Antibody recognition of a helical surface on Csn3

A surface that mixes exposed hydrophobic side chains with lysines poses a double problem: a partner must cover the nonpolar groups without stranding flexible, well-hydrated charges away from water. The site studied here, on COP9 signalosome complex subunit 3 (Csn3) of Dictyostelium discoideum, was of this kind, and its partner was an antibody Fv. All structures were computed, and their implications for binding are predictions that no experiment has checked.

Target sequence: AFKKYKKAIEAFKFVITAPASALSAITVEAYKKYLIVYLIQFGSVQHFPKCTPAVVQRNIKSHCKPYTEFVQSFSNGNINDIMNKASSGAEFFQKDSNWGLVKLSIKSTYRRNIKKLTQTFMTLSINDIAEKVSLPKAKAEQFVLKMIEEGEIFATINQKDGMVTFDECFE

Starting antibody: VH: EVQLVQSGAEVKKPGESLKISCKGSGYSFTDYWLGWVRQMPGKGLDWIGIIYPGDSDTRYSPSFQGQVTMSVDKSITTAYLQWNSLKASDTAMYYCARLDFFSYGAFDIWGQGTLVTVSS VL: DIQMTQSPSSLSASVGDRVTITCRASQGISSYLAWYQQKPEKAPKSLIYAASSLQSGVPSRFSGSGSGTDFTLTISSLQPEDFATYYCQQYNSYPLTFGQGTKLEIK

Modelled complex:
Amino acid sequence: AFKKYKKAIEAFKFVITAPASALSAITVEAYKKYLIVYLIQFGSVQHFPKCTPAVVQRNIKSHCKPYTEFVQSFSNGNINDIMNKASSGAEFFQKDSNWGLVKLSIKSTYRRNIKKLTQTFMTLSINDIAEKVSLPKAKAEQFVLKMIEEGEIFATINQKDGMVTFDECFE
Amino acid sequence: EVQLVQSGAEVKKPGESLKISCKGSGYSFTDYWLGWVRQMPGKGLDWIGIIYPGDSDTRYSPSFQGQVTMSVDKSITTAYLQWNSLKASDTAMYYCARLDFFSYGAFDIWGQGTLVTVSS
Amino acid sequence: DIQMTQSPSSLSASVGDRVTITCRASQGISSYLAWYQQKPEKAPKSLIYAASSLQSGVPSRFSGSGSGTDFTLTISSLQPEDFATYYCQQYNSYPLTFGQGTKLEIK
């Protein structure tokens, strides 16, 4: 993933790190989005921005439990654990109008995992890719084709045997 | 409440055109694949295809490729299935159904169906 | 294409019975298998995805199992509202394909 969300992350950081004597609703909302968007952008978890006020750190966890549990699942687990945490928190994410971001973070993880395969292997079948990233074969193929079309990966698919050959690219 | 509401029954003659609709409500229409399934009288279920309303990406069953056209109008959260020239063999119940996000291919919500009758 | 074959094609059972319906894929589909219930003149209703995961609102008397090519749907204690036709569907590969159906009738 490119630096698509960098400006949004910095804006959320400004809200979260602002001097405060009490936890505000605006800070809680910013933190929820920060957690997910950071994950989308960097593929890793950073629970608190540098210089987050102590009052925020102390009080925010009770307001954001489904979000912190969801992003934490990316540190420990495979896709199955991530999907379980998304499902258990779905009601909260939908109520907050953040379900779209949650789904996008999951899709970005599949794309990131597929891209890692192109850096490790010279060739894999669609079946191999699907198994390694825990997707149905049809969906794995859709991801690979879309990633080729968008220039995210460079590969050729042999339609007869389903073998994918990963190419190097300079641009 | 998540719902898919389909257009009413159609009685047509061979060679006529037809466009039936499926309106989604209660969910983010552009975030889920939507599928069409045919059920001929007294028969099982046949997958026609799936469409992603977000970008109109489509996947057709080979049996239906070139026979029908799927489309969406995301401004009114409505999907369409269209024939340019109906045949008597198109007589069937047609369902739209939403793919579950987590399953990547299992349907979770079904429309009530549109009966299409094509007879001379 | 992956062909899905259900057994039996029809079944008679009494309220309270334990019912098992099987579905066999012509190729391995891992656990990418769904089950649907359809009553006469009604749209299908989704029961199970991923071979064994219950859809929201589906009674716990329904369960699914299997992986690879052989799958089962079990109803642990049949209720009057369970008399219907049941379909399996694979979603590992395109085209998505359904079994031919199993009609469950009152005995």

The prefixes H: and L: mark the antibody's heavy and light chains, and unprefixed residues belong to the target. Numbering runs sequentially along each chain, without an antibody numbering scheme.

In the starting model, the third heavy-chain loop, CDR-H3, laid H:Phe101 against Lys103 and Ile106, H:Phe102 against Met83, Ala86, Ser87 and Trp99, and H:Tyr104 against Tyr110, Leu135, Pro136 and Lys139. H:Asp31 paired with Lys103 and H:Asp55 with Lys146, while the light chain lay along the stretch from Leu135 to Gln142. This design was the first baseline, meaning the best design so far, from which each mutant was made and against which it was judged.

The first mutant changed H:Leu99 to Glu in CDR-H3, where the leucine had no lasting contact with the target. The modelled interaction became far stronger, and this mutant became the baseline. The glutamate formed a salt bridge with Lys139, suggesting that an idle position now supplied a countercharge for a lysine already within the interface.

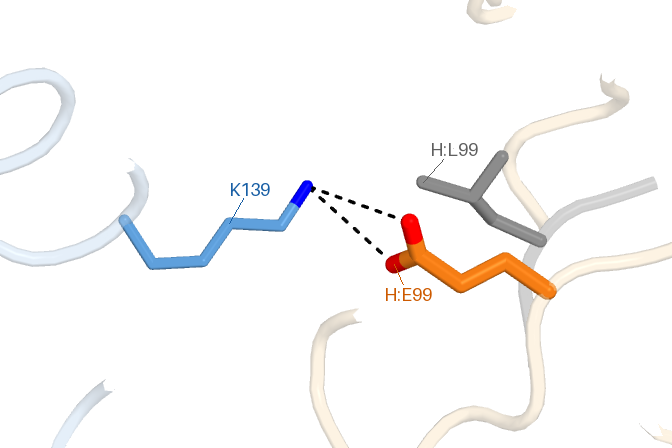
H:Leu99 to Glu beside Lys139, with the old side chain in gray, the new one in orange and the target in blue. Here and below, any dashes link polar atoms that lie close in one sampled model; some don't hold up in repeat predictions, and the text doesn't count them.

The second mutant combined H:Asp57 to Tyr in CDR-H2 with H:Glu99 to Leu and H:Ser103 to Asp in CDR-H3. H:Asp57 had lacked a steady partner, H:Glu99 had held Lys139, and H:Ser103 had grazed Pro136. The predicted interaction was probably weaker, and the baseline stood. Only H:Asp103 among the new residues engaged the target, through a backbone hydrogen bond to Lys139. That may have been poor compensation for the lost salt bridge and the reduced packing of H:Phe102.

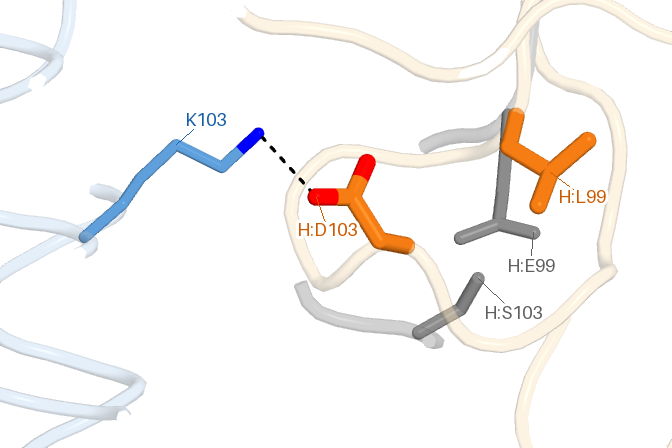
H:Ser103 to Asp and H:Glu99 to Leu, shown with the target's Lys103.

Next came H:Glu99 to Asp, H:Asp100 to Ser and H:Ser103 to Asp, altering the partner of Lys139, its unengaged neighbour and the serine near Pro136. Modelled binding was about the same, and nothing was kept. The shorter acid at H:99 did not reach Lys139, but H:Asp103 made a backbone hydrogen bond to it and took over the salt bridge to Lys103 from H:Asp31. Gains and losses plausibly cancelled.

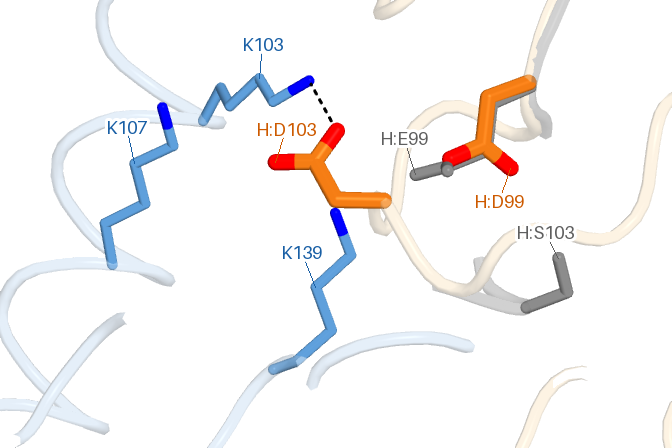
H:Ser103 to Asp and H:Glu99 to Asp, with Lys103, Lys107 and Lys139.

Another mutant joined H:Glu99 to Leu and H:Ser103 to Asp with H:Gly105 to Ser. The glutamate had paired with Lys139 and the serine had brushed Pro136, while the glycine had no regular contact. The computed interaction probably weakened, so the baseline was retained. None of the new residues settled against the target, and the salt bridges to Lys139 and from H:Asp31 to Lys103 both disappeared, a likely source of any loss.

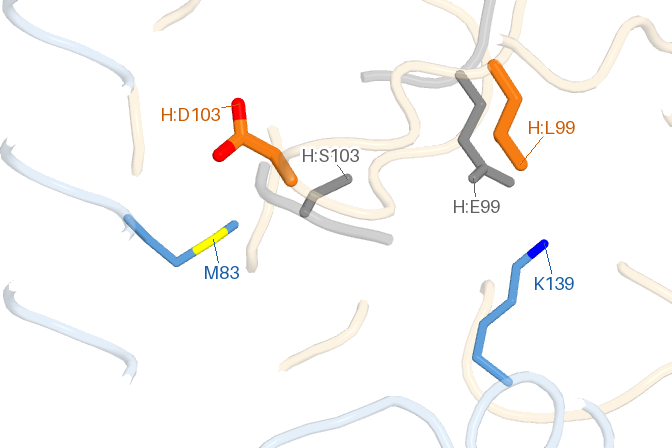
H:Ser103 to Asp and H:Glu99 to Leu, with Met83 and Lys139.

H:Glu99 to Gln was then paired with H:Ser103 to Asp, again changing the residues that met Lys139 and skimmed Pro136. The modelled interaction weakened, and the mutant was set aside. Glutamine still hydrogen-bonded to Lys139, and H:Asp103 bridged Lys103 and Lys107, although H:Asp31 lost its salt bridge. A neutral amide may have served Lys139 less well than a carboxylate, but the contacts did not fully explain the decline.

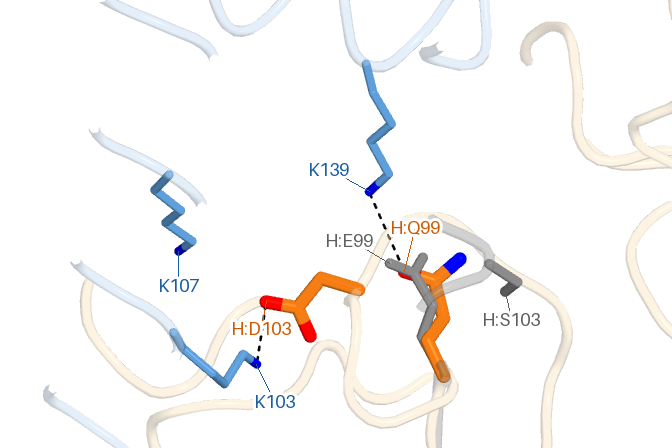
H:Ser103 to Asp and H:Glu99 to Gln, with Lys103, Lys107 and Lys139.

The sixth mutant carried H:Glu99 to Leu, H:Asp100 to Gly and H:Ser103 to Asp. Of the outgoing residues, only the glutamate had a firm partner, Lys139. Predicted binding was weaker, leaving the baseline in place. H:Asp103 paired with Lys103, but the antibody shifted on the target: H:Phe101 moved onto Met83, Ala86 and Trp99, while H:Phe102 left Ala86, Ser87 and Trp99. Glycine may have loosened the loop, although its effect was not isolated.

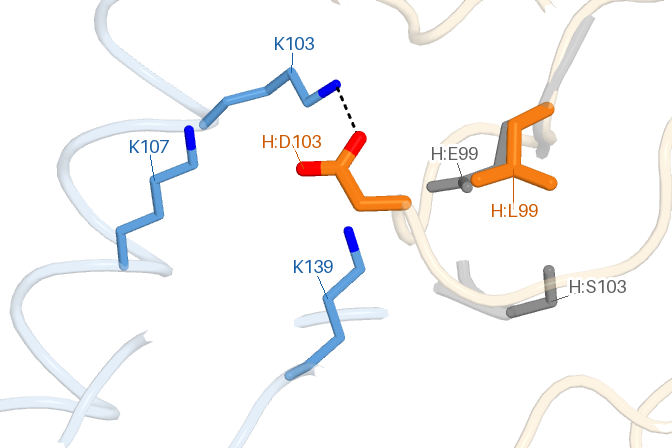
H:Ser103 to Asp and H:Glu99 to Leu, drawn with Lys103, Lys107 and Lys139.

H:Ser28 to Arg, at a CDR-H1 position without steady contact, next accompanied H:Glu99 to Leu and H:Ser103 to Asp, at the positions facing Lys139 and Pro136. The modelled interaction grew slightly stronger, and all three replacements entered the baseline. H:Asp103 formed salt bridges with Lys103 and Lys107 and a backbone hydrogen bond to Lys139. H:Phe101 traded Ile106 for Trp99 and Val102 and gained a backbone hydrogen bond to Lys103. Together these may have outweighed the salt bridges lost at H:99 and H:31. The arginine found no partner, so why this combination fared better than its relatives remained unclear.

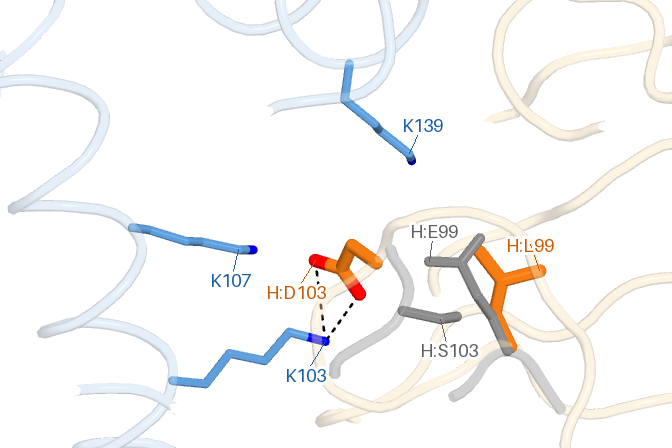
H:Ser103 to Asp and H:Glu99 to Leu, alongside Lys103, Lys107 and Lys139.

The following mutant combined H:Arg28 to Ser with H:Phe101 to Leu. The arginine had been free, whereas the ring had rested on Trp99, Val102 and Lys103. Computed binding hardly changed, and neither replacement was adopted. Leucine lay against Ala90 and Trp99 and preserved the backbone hydrogen bond to Lys103. CDR-H1 gained contacts while H:Asp103 lost Lys107. An aliphatic side chain thus seemed an adequate substitute for the ring in this setting.

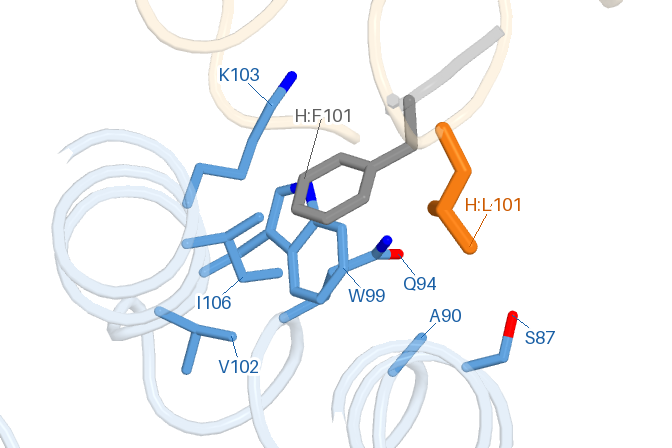
H:Phe101 to Leu among target residues including Ala90, Trp99, Val102 and Lys103.

H:Arg28 to Ser was also tried with H:Asp57 to Glu; neither old residue had a stable contact. The modelled interaction became stronger, and this pair was carried forward as the baseline. The serine only grazed Trp99, while H:Glu57 formed a salt bridge with Lys146. Glutamate's extra methylene probably brought the charge within reach, though the gain belonged to the two replacements together.

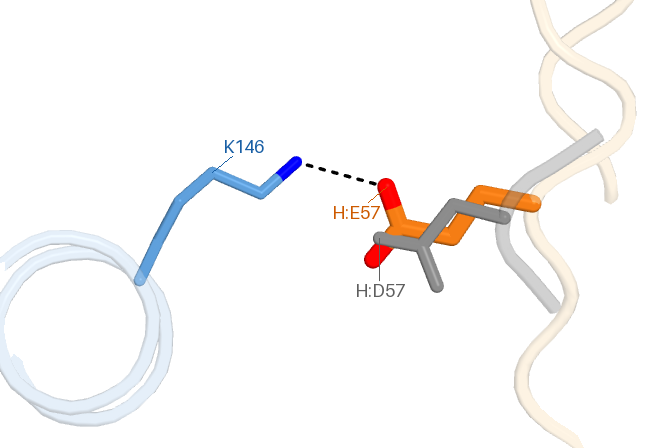
H:Asp57 to Glu, with Lys146.

The tenth mutant brought together H:Glu57 to Asp, H:Ala106 to Tyr and H:Ile109 to Tyr. The glutamate had held Lys146, and the two CDR-H3 residues had made no persistent contact. The predicted interaction stayed about level, and the baseline was unchanged. The bridge from H:57 vanished and neither tyrosine engaged the target. Either that bridge was worth little alone, or the other replacements compensated in a way the contacts did not reveal.

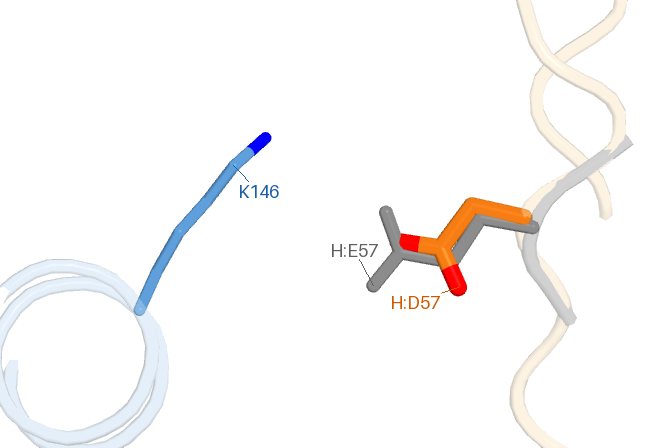
H:Glu57 to Asp, with Lys146.

H:Glu57 to Asp was next coupled with H:Phe102 to Ile, changing the partner of Lys146 and the ring that covered Met83, Ala86 and Ile106. A weaker modelled interaction resulted, and both were dropped. The aspartate had no steady contact, and isoleucine retained only Met83. Since shortening H:57 had been tolerated in the preceding mutant, poorer coverage by the smaller, branched side chain was the likelier cause.

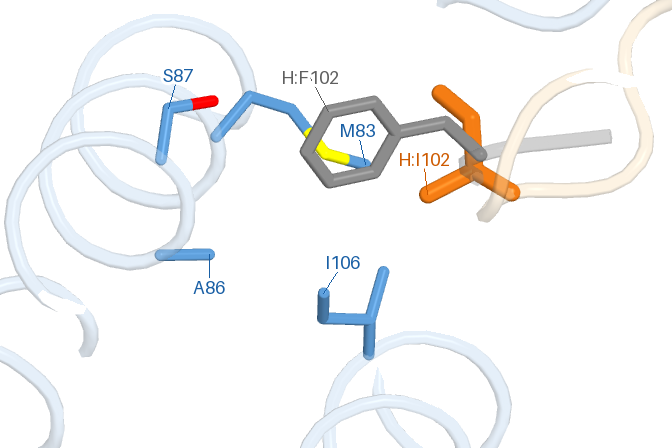
H:Phe102 to Ile, with Met83, Ala86, Ser87 and Ile106.

A related mutant comprised H:Glu57 to Asp, H:Ala106 to Gly and H:Ile109 to Tyr, where only the glutamate had been engaged, with Lys146. There was no appreciable change in predicted binding, and the baseline held. The new residues made no lasting contacts, and H:Asp103 lost its links to Lys103 and Lys139. However, H:Asp55 picked up Lys146, suggesting that a neighbouring acid could stand in for H:Glu57.

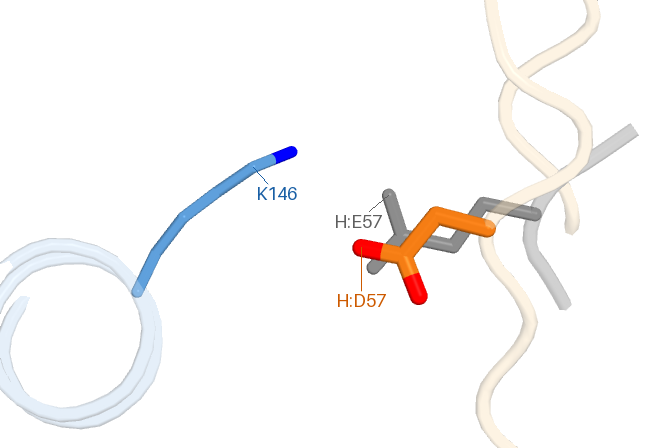
H:Glu57 to Asp, shown with the target's Lys146.

H:Tyr52 to Glu was tested alone, replacing a CDR-H2 ring in glancing contact with Lys103 and Lys107. The modelled interaction was essentially as strong as before, and the tyrosine stayed. Glutamate made a salt bridge with Lys107, but H:Phe102 lost Ala86, and L:Tyr94 lost its contacts with Lys139 and Gln142. These losses, or the cost of drawing water away from the charges, may have absorbed the benefit.

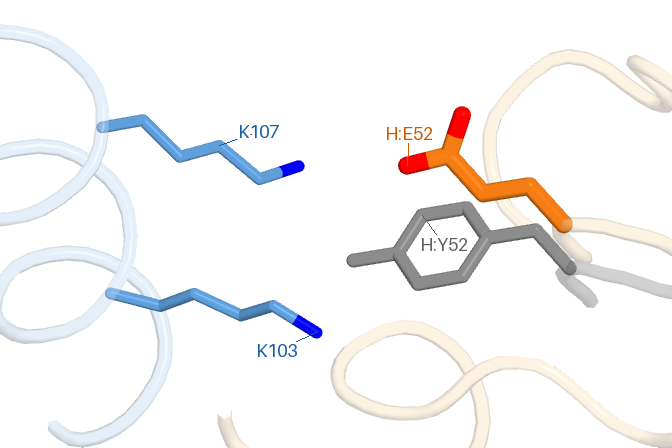
H:Tyr52 to Glu, with Lys103 and Lys107.

H:Tyr52 to Asp, H:Gly54 to Ser and H:Glu57 to Tyr were then made together. The tyrosine had skimmed Lys103 and Lys107, the glycine had been unengaged, and the glutamate had paired with Lys146. The computed interaction weakened slightly, and the replacements were not kept. H:Asp52 and H:Ser54 found no partners, and H:Tyr57 merely brushed Gln142, so a salt bridge had apparently been given up for little return.

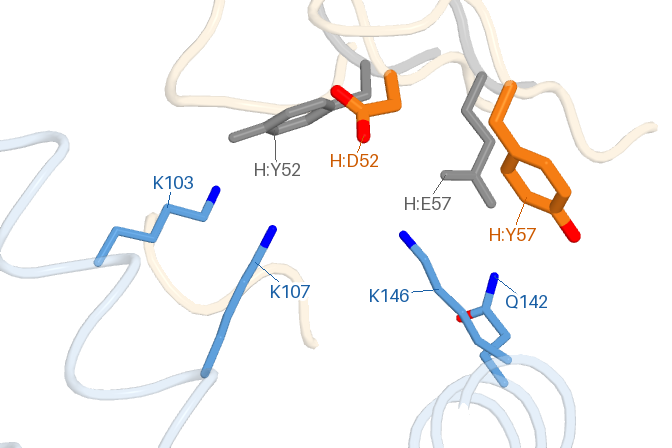
H:Glu57 to Tyr and H:Tyr52 to Asp, with Lys103, Lys107, Gln142 and Lys146.

The best design overall was the ninth mutant: VH: EVQLVQSGAEVKKPGESLKISCKGSGYSFTDYWLGWVRQMPGKGLDWIGIIYPGDSETRYSPSFQGQVTMSVDKSITTAYLQWNSLKASDTAMYYCARLDFFDYGAFDIWGQGTLVTVSS VL: DIQMTQSPSSLSASVGDRVTITCRASQGISSYLAWYQQKPEKAPKSLIYAASSLQSGVPSRFSGSGSGTDFTLTISSLQPEDFATYYCQQYNSYPLTFGQGTKLEIK

It differed from the start only by H:Asp57 to Glu and H:Ser103 to Asp, since H:28 and H:99 had returned to their original residues. Its interface was predicted with confidence, and its modelled interaction was far stronger than that of the starting antibody.

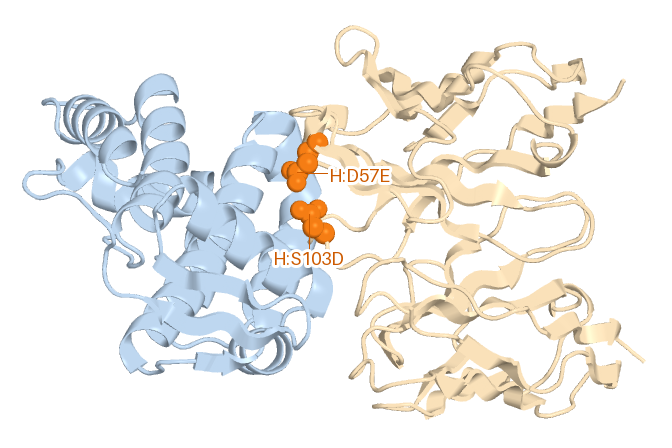
The final complex, with the target in pale blue, the antibody in pale orange and the side chains that differ from the start as orange spheres.

Taken together, the predictions favored a hydrophobic centre bordered by acids able to reach the target's lysines. H:Phe102 was best left as a broad ring over Met83, Ala86 and Ile106, whereas H:101 accepted phenylalanine or leucine against Trp99. H:Tyr104, L:Tyr32, L:Asn92 and L:Tyr94 held the stretch from Ser134 to Gln142 through packing and hydrogen bonds, though none was varied. The favored acids were aspartate at H:103, facing Lys103, and glutamate at H:57, facing Lys146, although the former did not help in every combination and the latter was sometimes dispensable. Glutamate at H:99, facing Lys139, gave the only gain traceable to a single replacement, but was never tested together with H:Asp103.

The models argued against shrinking H:Phe102 to isoleucine and against removing a paired acid without compensation, and more tentatively against glycine at H:100. They gave no reward for acid as such: even a new salt bridge from H:52 left predicted binding about where it had been.